The target was a DUF4440 domain-containing protein from Sphingomonas, or possibly one domain of it.

Target sequence: MTILRVLAPLALVATAPAMAAPGDEAAVSRLTDAFVAAQRGFDQAALARLTAPGYVEISPLGDVDARDRMLGFYAPDKKRDSPPLILTERSVRLYGDTAVETARLAFGPAAMRATYVAHRQGREWVLISAQFTPIRTPRPS

Starting minibinder, 86 residues: MSADLELELTAIDPDEDRDESLYRVEVDGEPGLAFVFPNEETDTYEVVILFPASGSGVIGGAYIGRFEPTAEPDEDPRILRLRQID

In silico complex, binder last:
Amino acid sequence: MTILRVLAPLALVATAPAMAAPGDEAAVSRLTDAFVAAQRGFDQAALARLTAPGYVEISPLGDVDARDRMLGFYAPDKKRDSPPLILTERSVRLYGDTAVETARLAFGPAAMRATYVAHRQGREWVLISAQFTPIRTPRPS
Amino acid sequence: MSADLELELTAIDPDEDRDESLYRVEVDGEPGLAFVFPNEETDTYEVVILFPASGSGVIGGAYIGRFEPTAEPDEDPRILRLRQID
């Protein structure tokens, strides 16, 4: 009686470092692009997919808004016309499974400095926080 | 419709030695954050208002258009009163 040994396939469990991988900067930039597009479009479903359950946002006026409150700002019946939202002066820094993007966010003649904090969830990045600081302009006279 | 809108803008955290371009505003009971850009050649202002300002995370303000000063300046220098012109 011959017992057939079946060789199990060699499964390499990759214990890849939790550090940055190729393409992570681009993935974080695309996440921020999608978030800004969803804000302008008042796309609550997209905003929910792009943010972690513990997402928190710091307003231009210093309010702290949890995810459900942030999503509430984008109810479709609250949608307003707006200029395009333009991200410039972008910098992405990777800290393992956390990333920070800073940018200048312009809307018409106005702009804010923005910080976006992302976290890797499996193979995808989601936002865990954002903060906005208005860029001041000369006082009217 | 935003034609004929009148604004009462209150400076945010004014410093006497700083340029002031950020204001609180209220439009139809809704608080907003206003960015104000003077055009000294025409004595007019371009105003961009974010709504809701208390909600804070809404990006993509409402462009209100061009404004001019009202006829009577306010005694409080932190208050800017404007009327929409288009």

The site on the target combined a largely nonpolar patch (Phe73, Tyr74, Phe107, Pro109, Ala110, Met112, Phe132, Pro134) with two charged loop regions, one around Arg80 and the other running from Arg136 to Arg139. The structures and all effects on binding below came from prediction, so they are presumably reasonable guesses, not measurements. Every replacement was on the binder, and each mutant was compared with the template, meaning the best design up to then.

The first mutant was p.Glu30Asn + p.Gly55Ser. Strand residue Glu30 had formed a salt bridge with the target's Arg80, while loop residue Gly55 had grazed its Asp65, Arg69 and Phe73. The binder was likely looser than the template. Asn30 held no lasting contact, and Ser55 only brushed the target's Leu61, Asp63 and Arg69. Losing the charge pair was a plausible cause, though the serine could also have contributed.

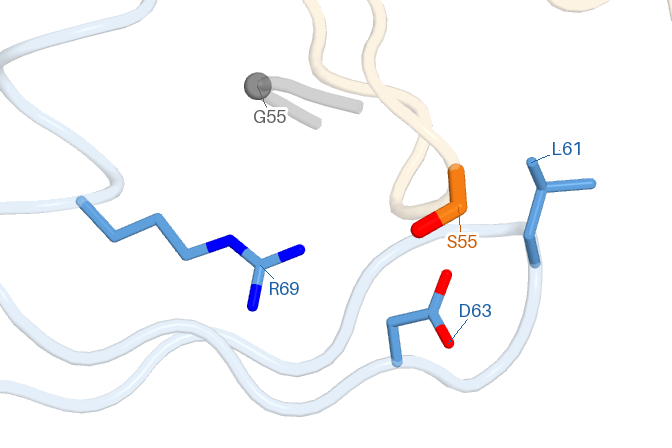
The p.Gly55Ser replacement near target Leu61, Asp63 and Arg69, with the old side chain gray, the new one orange and target residues blue. Each close-up shows one of several predicted models, with close polar atoms joined by dashes; a bond that most other predictions lack is treated as absent in the text.

Next came p.Ala53Ile, in a loop where alanine had lightly touched the target's Leu61 and Asp63. Predicted affinity matched that of the template. Isoleucine settled against Leu61, a sensible hydrophobic pairing that apparently added too little to matter, and the starting design stayed.

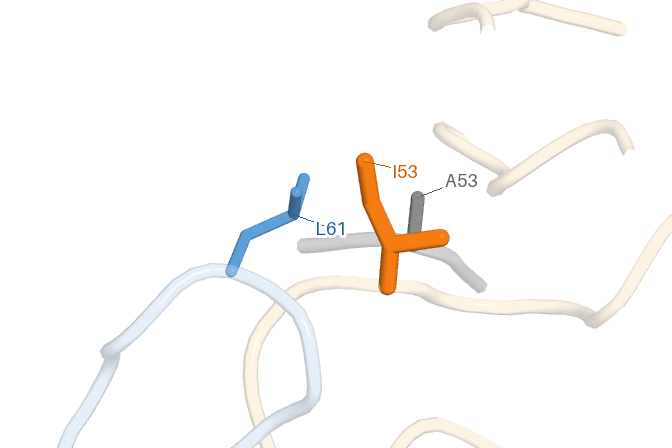
The p.Ala53Ile replacement beside target Leu61.

With p.Glu20Met, the residue replaced was a loop glutamate that had only skimmed the target's Arg136, Thr137 and Pro138. Modelled binding got better, and this became the template. Met20 lay against Arg136, whose long aliphatic stem can partner a flexible nonpolar side chain. The binder's Asp17, Arg18 and Asp19 gained backbone hydrogen bonds to the target's Arg139 and Thr137, and Arg18 no longer had its charge close to Arg136. The benefit probably came from reseating the whole loop.

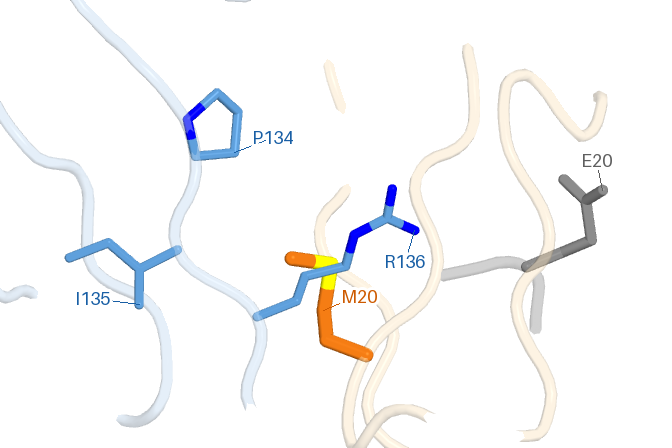
The p.Glu20Met replacement with target Pro134, Ile135 and Arg136.

In p.Glu46Tyr, the original strand glutamate had rested on the target's Pro109. The binder was likely on par with the template, which was kept. Tyrosine rested on the same proline. Aromatic rings often stack well on proline, but here the ring found no additional partner.

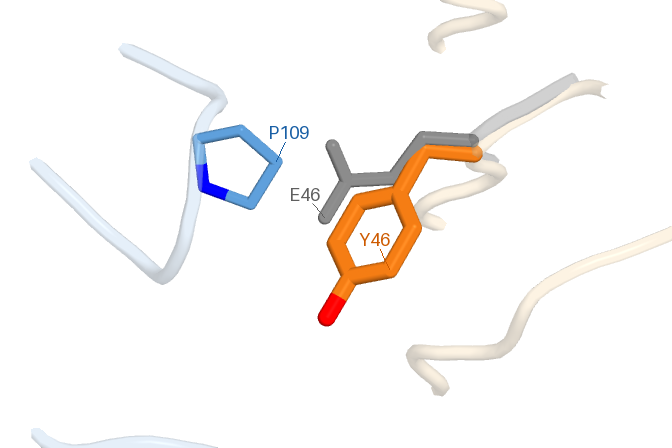
The p.Glu46Tyr replacement beside target Pro109.

The mutant p.Leu50Val + p.Ser54Thr altered a strand leucine in contact with the target's Phe107 and Met112, and a loop serine on the fringe of its Ser59, Asp63, Asp65 and Arg69. Predicted affinity decreased relative to the template. Val50 still reached Phe107 but not Met112, Thr54 just grazed Phe73, and the binder's Asp19 lost hydrogen bonds to the target's Thr137. The shorter valine may have underfilled the nonpolar patch, although neither replacement was tested alone.

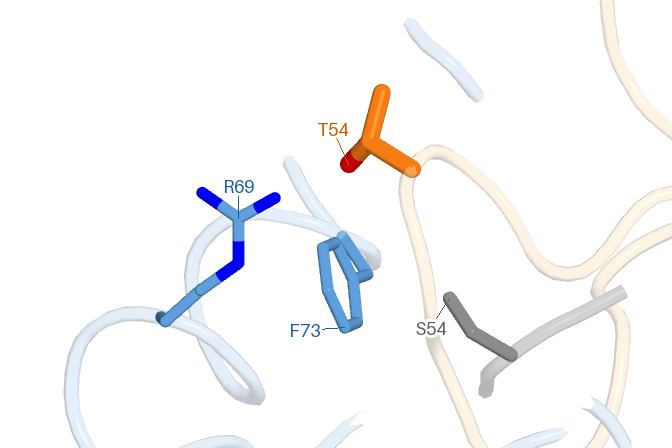
The p.Ser54Thr replacement near target Arg69 and Phe73.

For p.Phe51Met, the starting point was a loop phenylalanine leaning on the target's Arg80. Computed binding stayed where it was, and so did the template. Methionine made only glancing contact with the arginine, suggesting that the ring's contact was not essential.

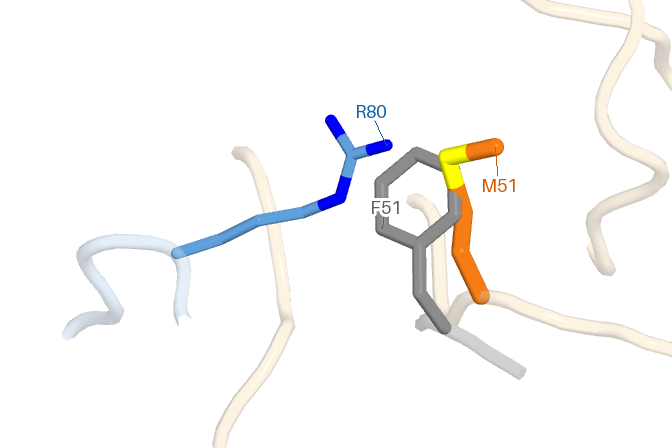
The p.Phe51Met replacement beside target Arg80.

Two loop positions changed in p.Arg18Tyr + p.Ala62Pro. Arg18 had lain along the target's Arg136 and Pro138, with a backbone hydrogen bond to Arg139. Ala62 had touched the target's Pro83 and made a backbone hydrogen bond to Ser82. The binder was likely tighter than the template, so both replacements were carried forward. Tyr18 kept the arginine's contacts and added Thr137, while Pro62 gave up the hydrogen bond and met Phe107. Removing a positive charge beside the target's arginines could have helped, as could a stiffer loop against Phe107, but the credit could not be divided.

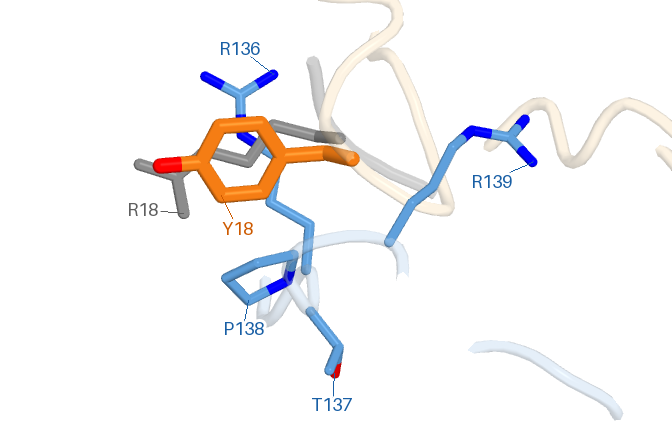
The p.Arg18Tyr replacement along target Arg136, Thr137, Pro138 and Arg139.

Then came p.Ser56Glu. This loop serine had hydrogen-bonded to the target's Glu57 and, through backbone, Asp65, and had also touched Ser59. Predicted affinity was level with the template, which remained in place. Glu56 lost those contacts and sat near the like charge of the target's Asp63, while the binder's Pro62 picked up the target's Leu85. The contacts did not readily explain why this cost nothing.

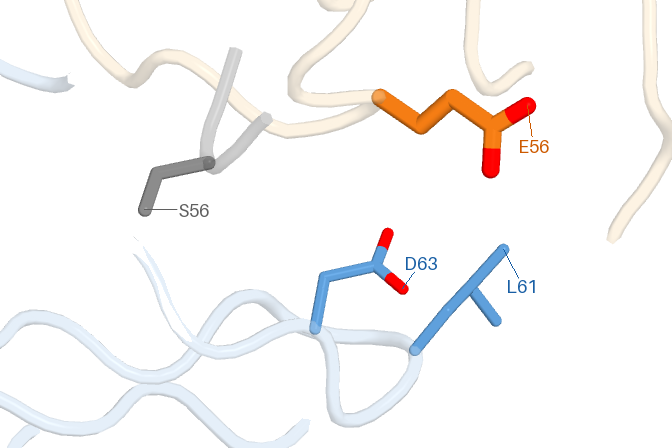
The p.Ser56Glu replacement near target Leu61 and Asp63.

In p.Met20Tyr + p.Gly61Ala, the methionine had been against the target's Arg136, and the loop glycine had lightly touched its Phe42, Arg80, Asp81 and Ser82. Modelled binding got worse. Tyr20 contacted Ile135 and Arg136 and hydrogen-bonded to the Ile135 backbone, and Ala61 reached Phe42. However, the binder's Asp13 and Ser54 lost hydrogen bonds to the target's Arg136 and Arg69. Either bulkier residue might have nudged its loop out of place.

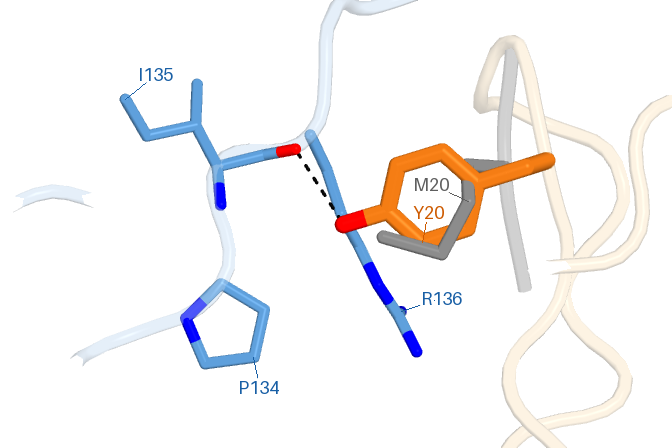
The p.Met20Tyr replacement with target Pro134, Ile135 and Arg136.

The mutant p.Phe51Asp returned to the ring that leaned on the target's Arg80. The binder was likely looser than the template. Asp51 formed a salt bridge with Arg80, but its neighbour Pro52 came off the target's Phe73. Since methionine had been tolerated, the trouble was probably the small, charged side chain, whose ion pair may not have repaid the cost of shedding water.

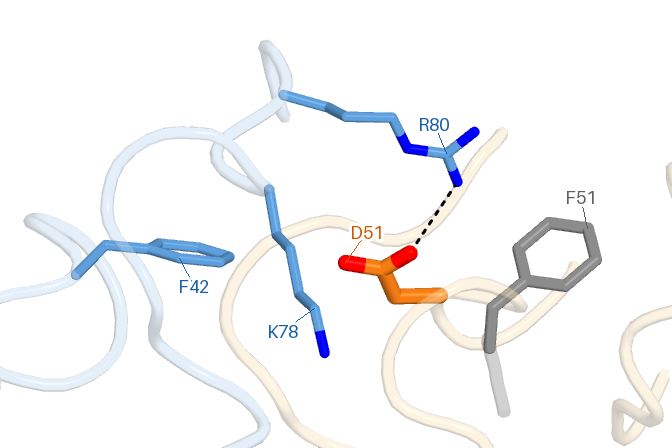
The p.Phe51Asp replacement among target Phe42, Lys78 and Arg80.

With p.Leu22Gln, the residue replaced was a strand leucine seated on the target's Pro134. Predicted affinity fell below that of the template. Glutamine merely brushed Leu61, Pro134 and Arg136, and the binder's Asp13 lost its backbone hydrogen bond to Arg136. A polar amide was presumably a poor substitute for a branched hydrocarbon against the proline ring.

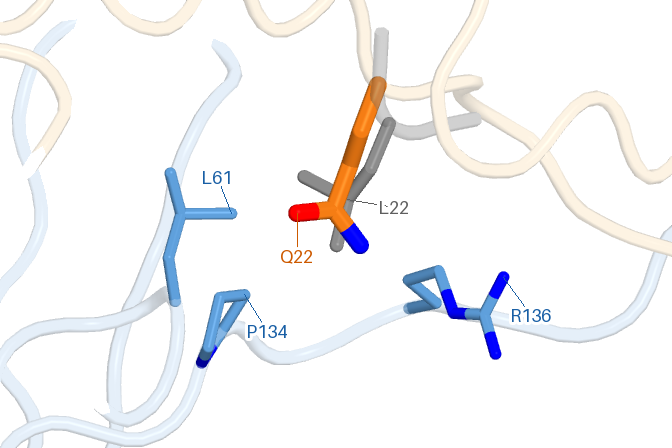
The p.Leu22Gln replacement near target Leu61, Pro134 and Arg136.

As for p.Phe51Tyr, it added a hydroxyl to the ring next to the target's Arg80. Computed binding was essentially unchanged, and the template was retained. Tyr51 had no persistent contact with the target. Together with the methionine and aspartate results, this suggested that a large, uncharged residue mattered more here than touching Arg80.

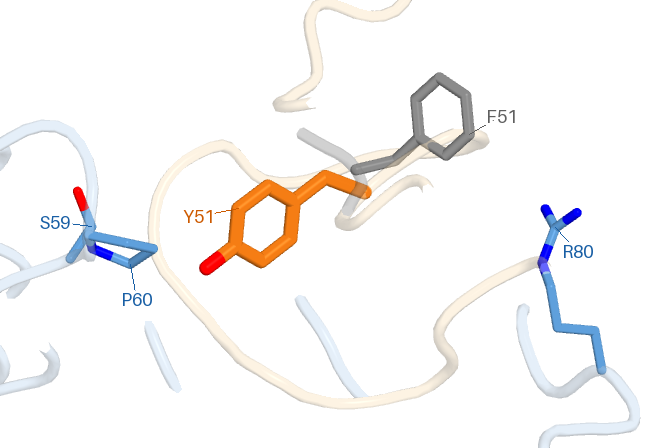
The p.Phe51Tyr replacement with target Ser59, Pro60 and Arg80.

The mutant p.Tyr63Gln changed a strand tyrosine that had made no consistent contact with the target. The binder was likely tighter than the template and took its place. Gln63 lay along the target's Arg80 and hydrogen-bonded to the backbone of Asp81. Nearby contacts rearranged too, with the binder's Ala53 taking over from Pro52 at the target's Phe73. A slim, flexible amide probably suited this polar loop better than a rigid ring had.

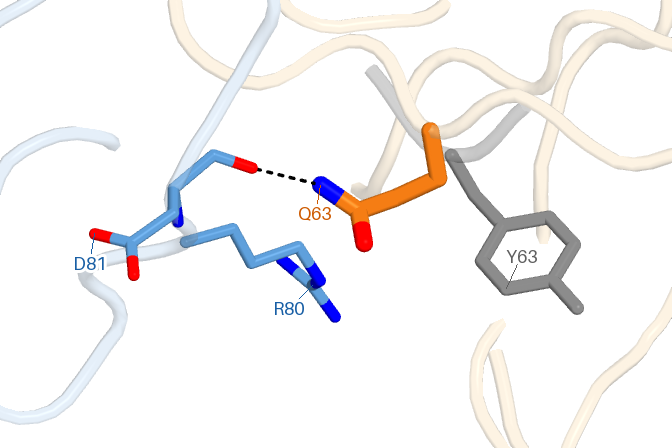
The p.Tyr63Gln replacement beside target Arg80 and Asp81.

In p.Asp19Glu + p.Gly61Ser, the loop aspartate had been hydrogen-bonded to the target's Thr137, and the glycine had grazed its Phe42, Arg80 and Ser82. Predicted affinity decreased relative to the template. Glu19 kept the backbone-to-backbone bond with Thr137 and reached Arg139, but lost the other bond to Thr137. Ser61 touched Phe42 and hydrogen-bonded to the Arg80 backbone, while the binder's Ile59 and Gly60 let go of the target's Gln39 and Tyr74. A side chain at position 61 may have disturbed that loop, though this pair alone could not establish it.

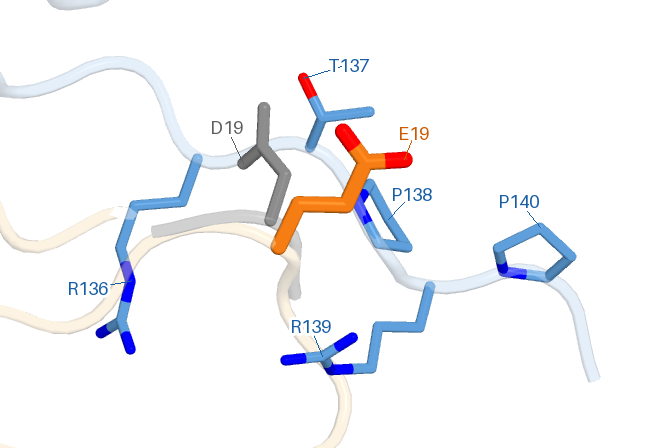
The p.Asp19Glu replacement along the target stretch from Arg136 to Pro140.

Two strand residues changed in p.Glu30Ile + p.Val48Ala: the glutamate paired with the target's Arg80, and a valine covering its Phe107, Pro109 and Ala110. Modelled binding got worse. Ile30 scarcely reached Arg80, Ala48 no longer touched Ala110, and the binder's Ile59 lost the target's Gln39 and Met112. Both the missing salt bridge and the thinner hydrophobic cover were reasonable suspects.

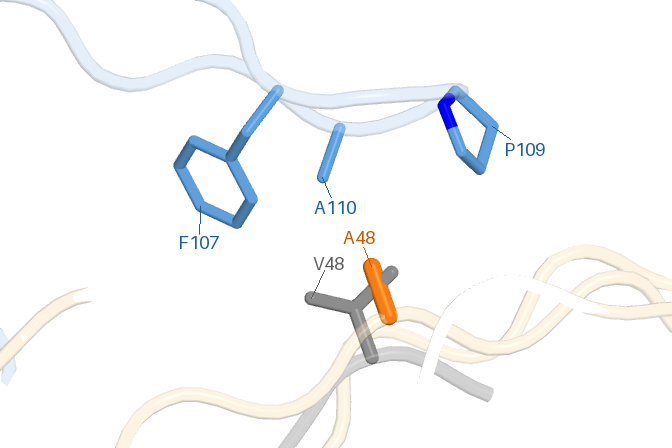
The p.Val48Ala replacement over target Phe107, Pro109 and Ala110.

The mutant p.Asp19Glu + p.Glu40Asp swapped two loop acids, Asp19 at the target's Thr137 and Glu40, which had a salt bridge with its Arg139. The binder was likely on par with the template, and neither replacement was kept. Glu19 behaved as before, and Asp40 preserved the salt bridge, so side-chain length seemed to matter little. This also pointed to Ser61 as the likelier problem in the earlier pair.

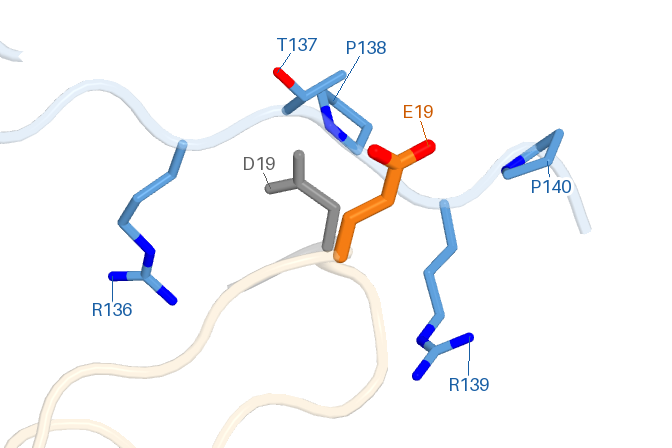
The p.Asp19Glu replacement beside target Arg136, Thr137, Pro138, Arg139 and Pro140.

In p.Phe51Tyr + p.Ile64Ala, the phenylalanine had leaned on the target's Arg80, and the strand isoleucine had spanned its Pro83 and Pro109. Predicted affinity dropped relative to the template. Tyr51 stayed against Arg80, but Ala64 had no lasting partner, and the salt bridge from the binder's Glu30 disappeared. Because tyrosine alone had been neutral on an earlier template, losing the isoleucine's bulk was the more probable cause.

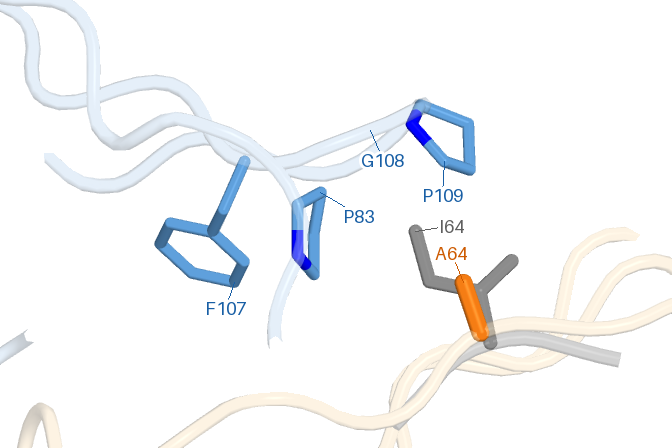
The p.Ile64Ala replacement near target Pro83, Phe107, Gly108 and Pro109.

The mutant p.Val48Phe + p.Gly61Ala enlarged both the valine over the target's Phe107, Pro109 and Ala110 and the glycine near its Phe42, Arg80 and Ser82. Computed binding got far worse. The binder shifted on the target, with Phe48 retaining only Pro109 and Ala61 skimming Asp81, Ser82 and Pro83. The ring was probably too large for the valine's space, although the alanine may have shared responsibility.

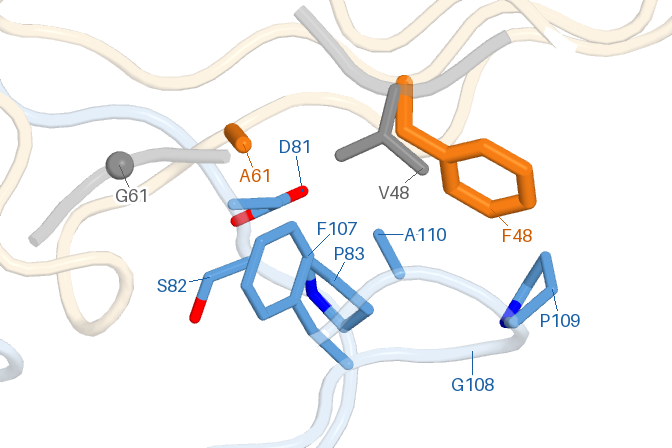
The p.Val48Phe + p.Gly61Ala replacements with target Asp81 to Pro83 and Phe107 to Ala110.

The best design overall therefore carried p.Arg18Tyr + p.Glu20Met + p.Ala62Pro + p.Tyr63Gln. It was predicted to bind far better than the starting design, with a confidently modelled interface.

Final sequence: MSADLELELTAIDPDEDYDMSLYRVEVDGEPGLAFVFPNEETDTYEVVILFPASGSGVIGGPQIGRFEPTAEPDEDPRILRLRQID

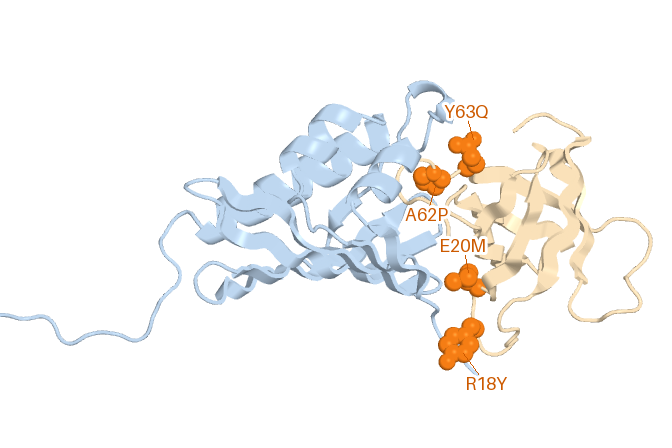
The final complex, with the target pale blue, the binder pale orange and side chains that differ from the start shown as orange spheres.

Taken together, the predictions favored closely fitted hydrophobic side chains over the target's nonpolar patch: binder Leu22 on Pro134, Val48 and Leu50 on Phe107, and Ile64 between Pro83 and Pro109. Only Leu22 was probed alone, but mutants that shrank the others or enlarged Val48 all fared worse. The binder's Phe35, Phe37, Val58 and Ile59 also covered this patch and were never varied.

Along the target's Arg136 to Arg139, the predictions favored a backbone-bonded binder loop with methionine at position 20 and tyrosine at 18, the latter adopted together with Pro62. Either acid appeared to serve at 19 and 40. Around the target's Arg80, they favored glutamine at binder position 63, a large uncharged residue at 51 and, less certainly, glutamate at 30 and glycine at 61. They argued against a polar residue at 22, aspartate at 51, and probably any side chain at 61, where new contacts appeared only in mutants with weaker predicted binding.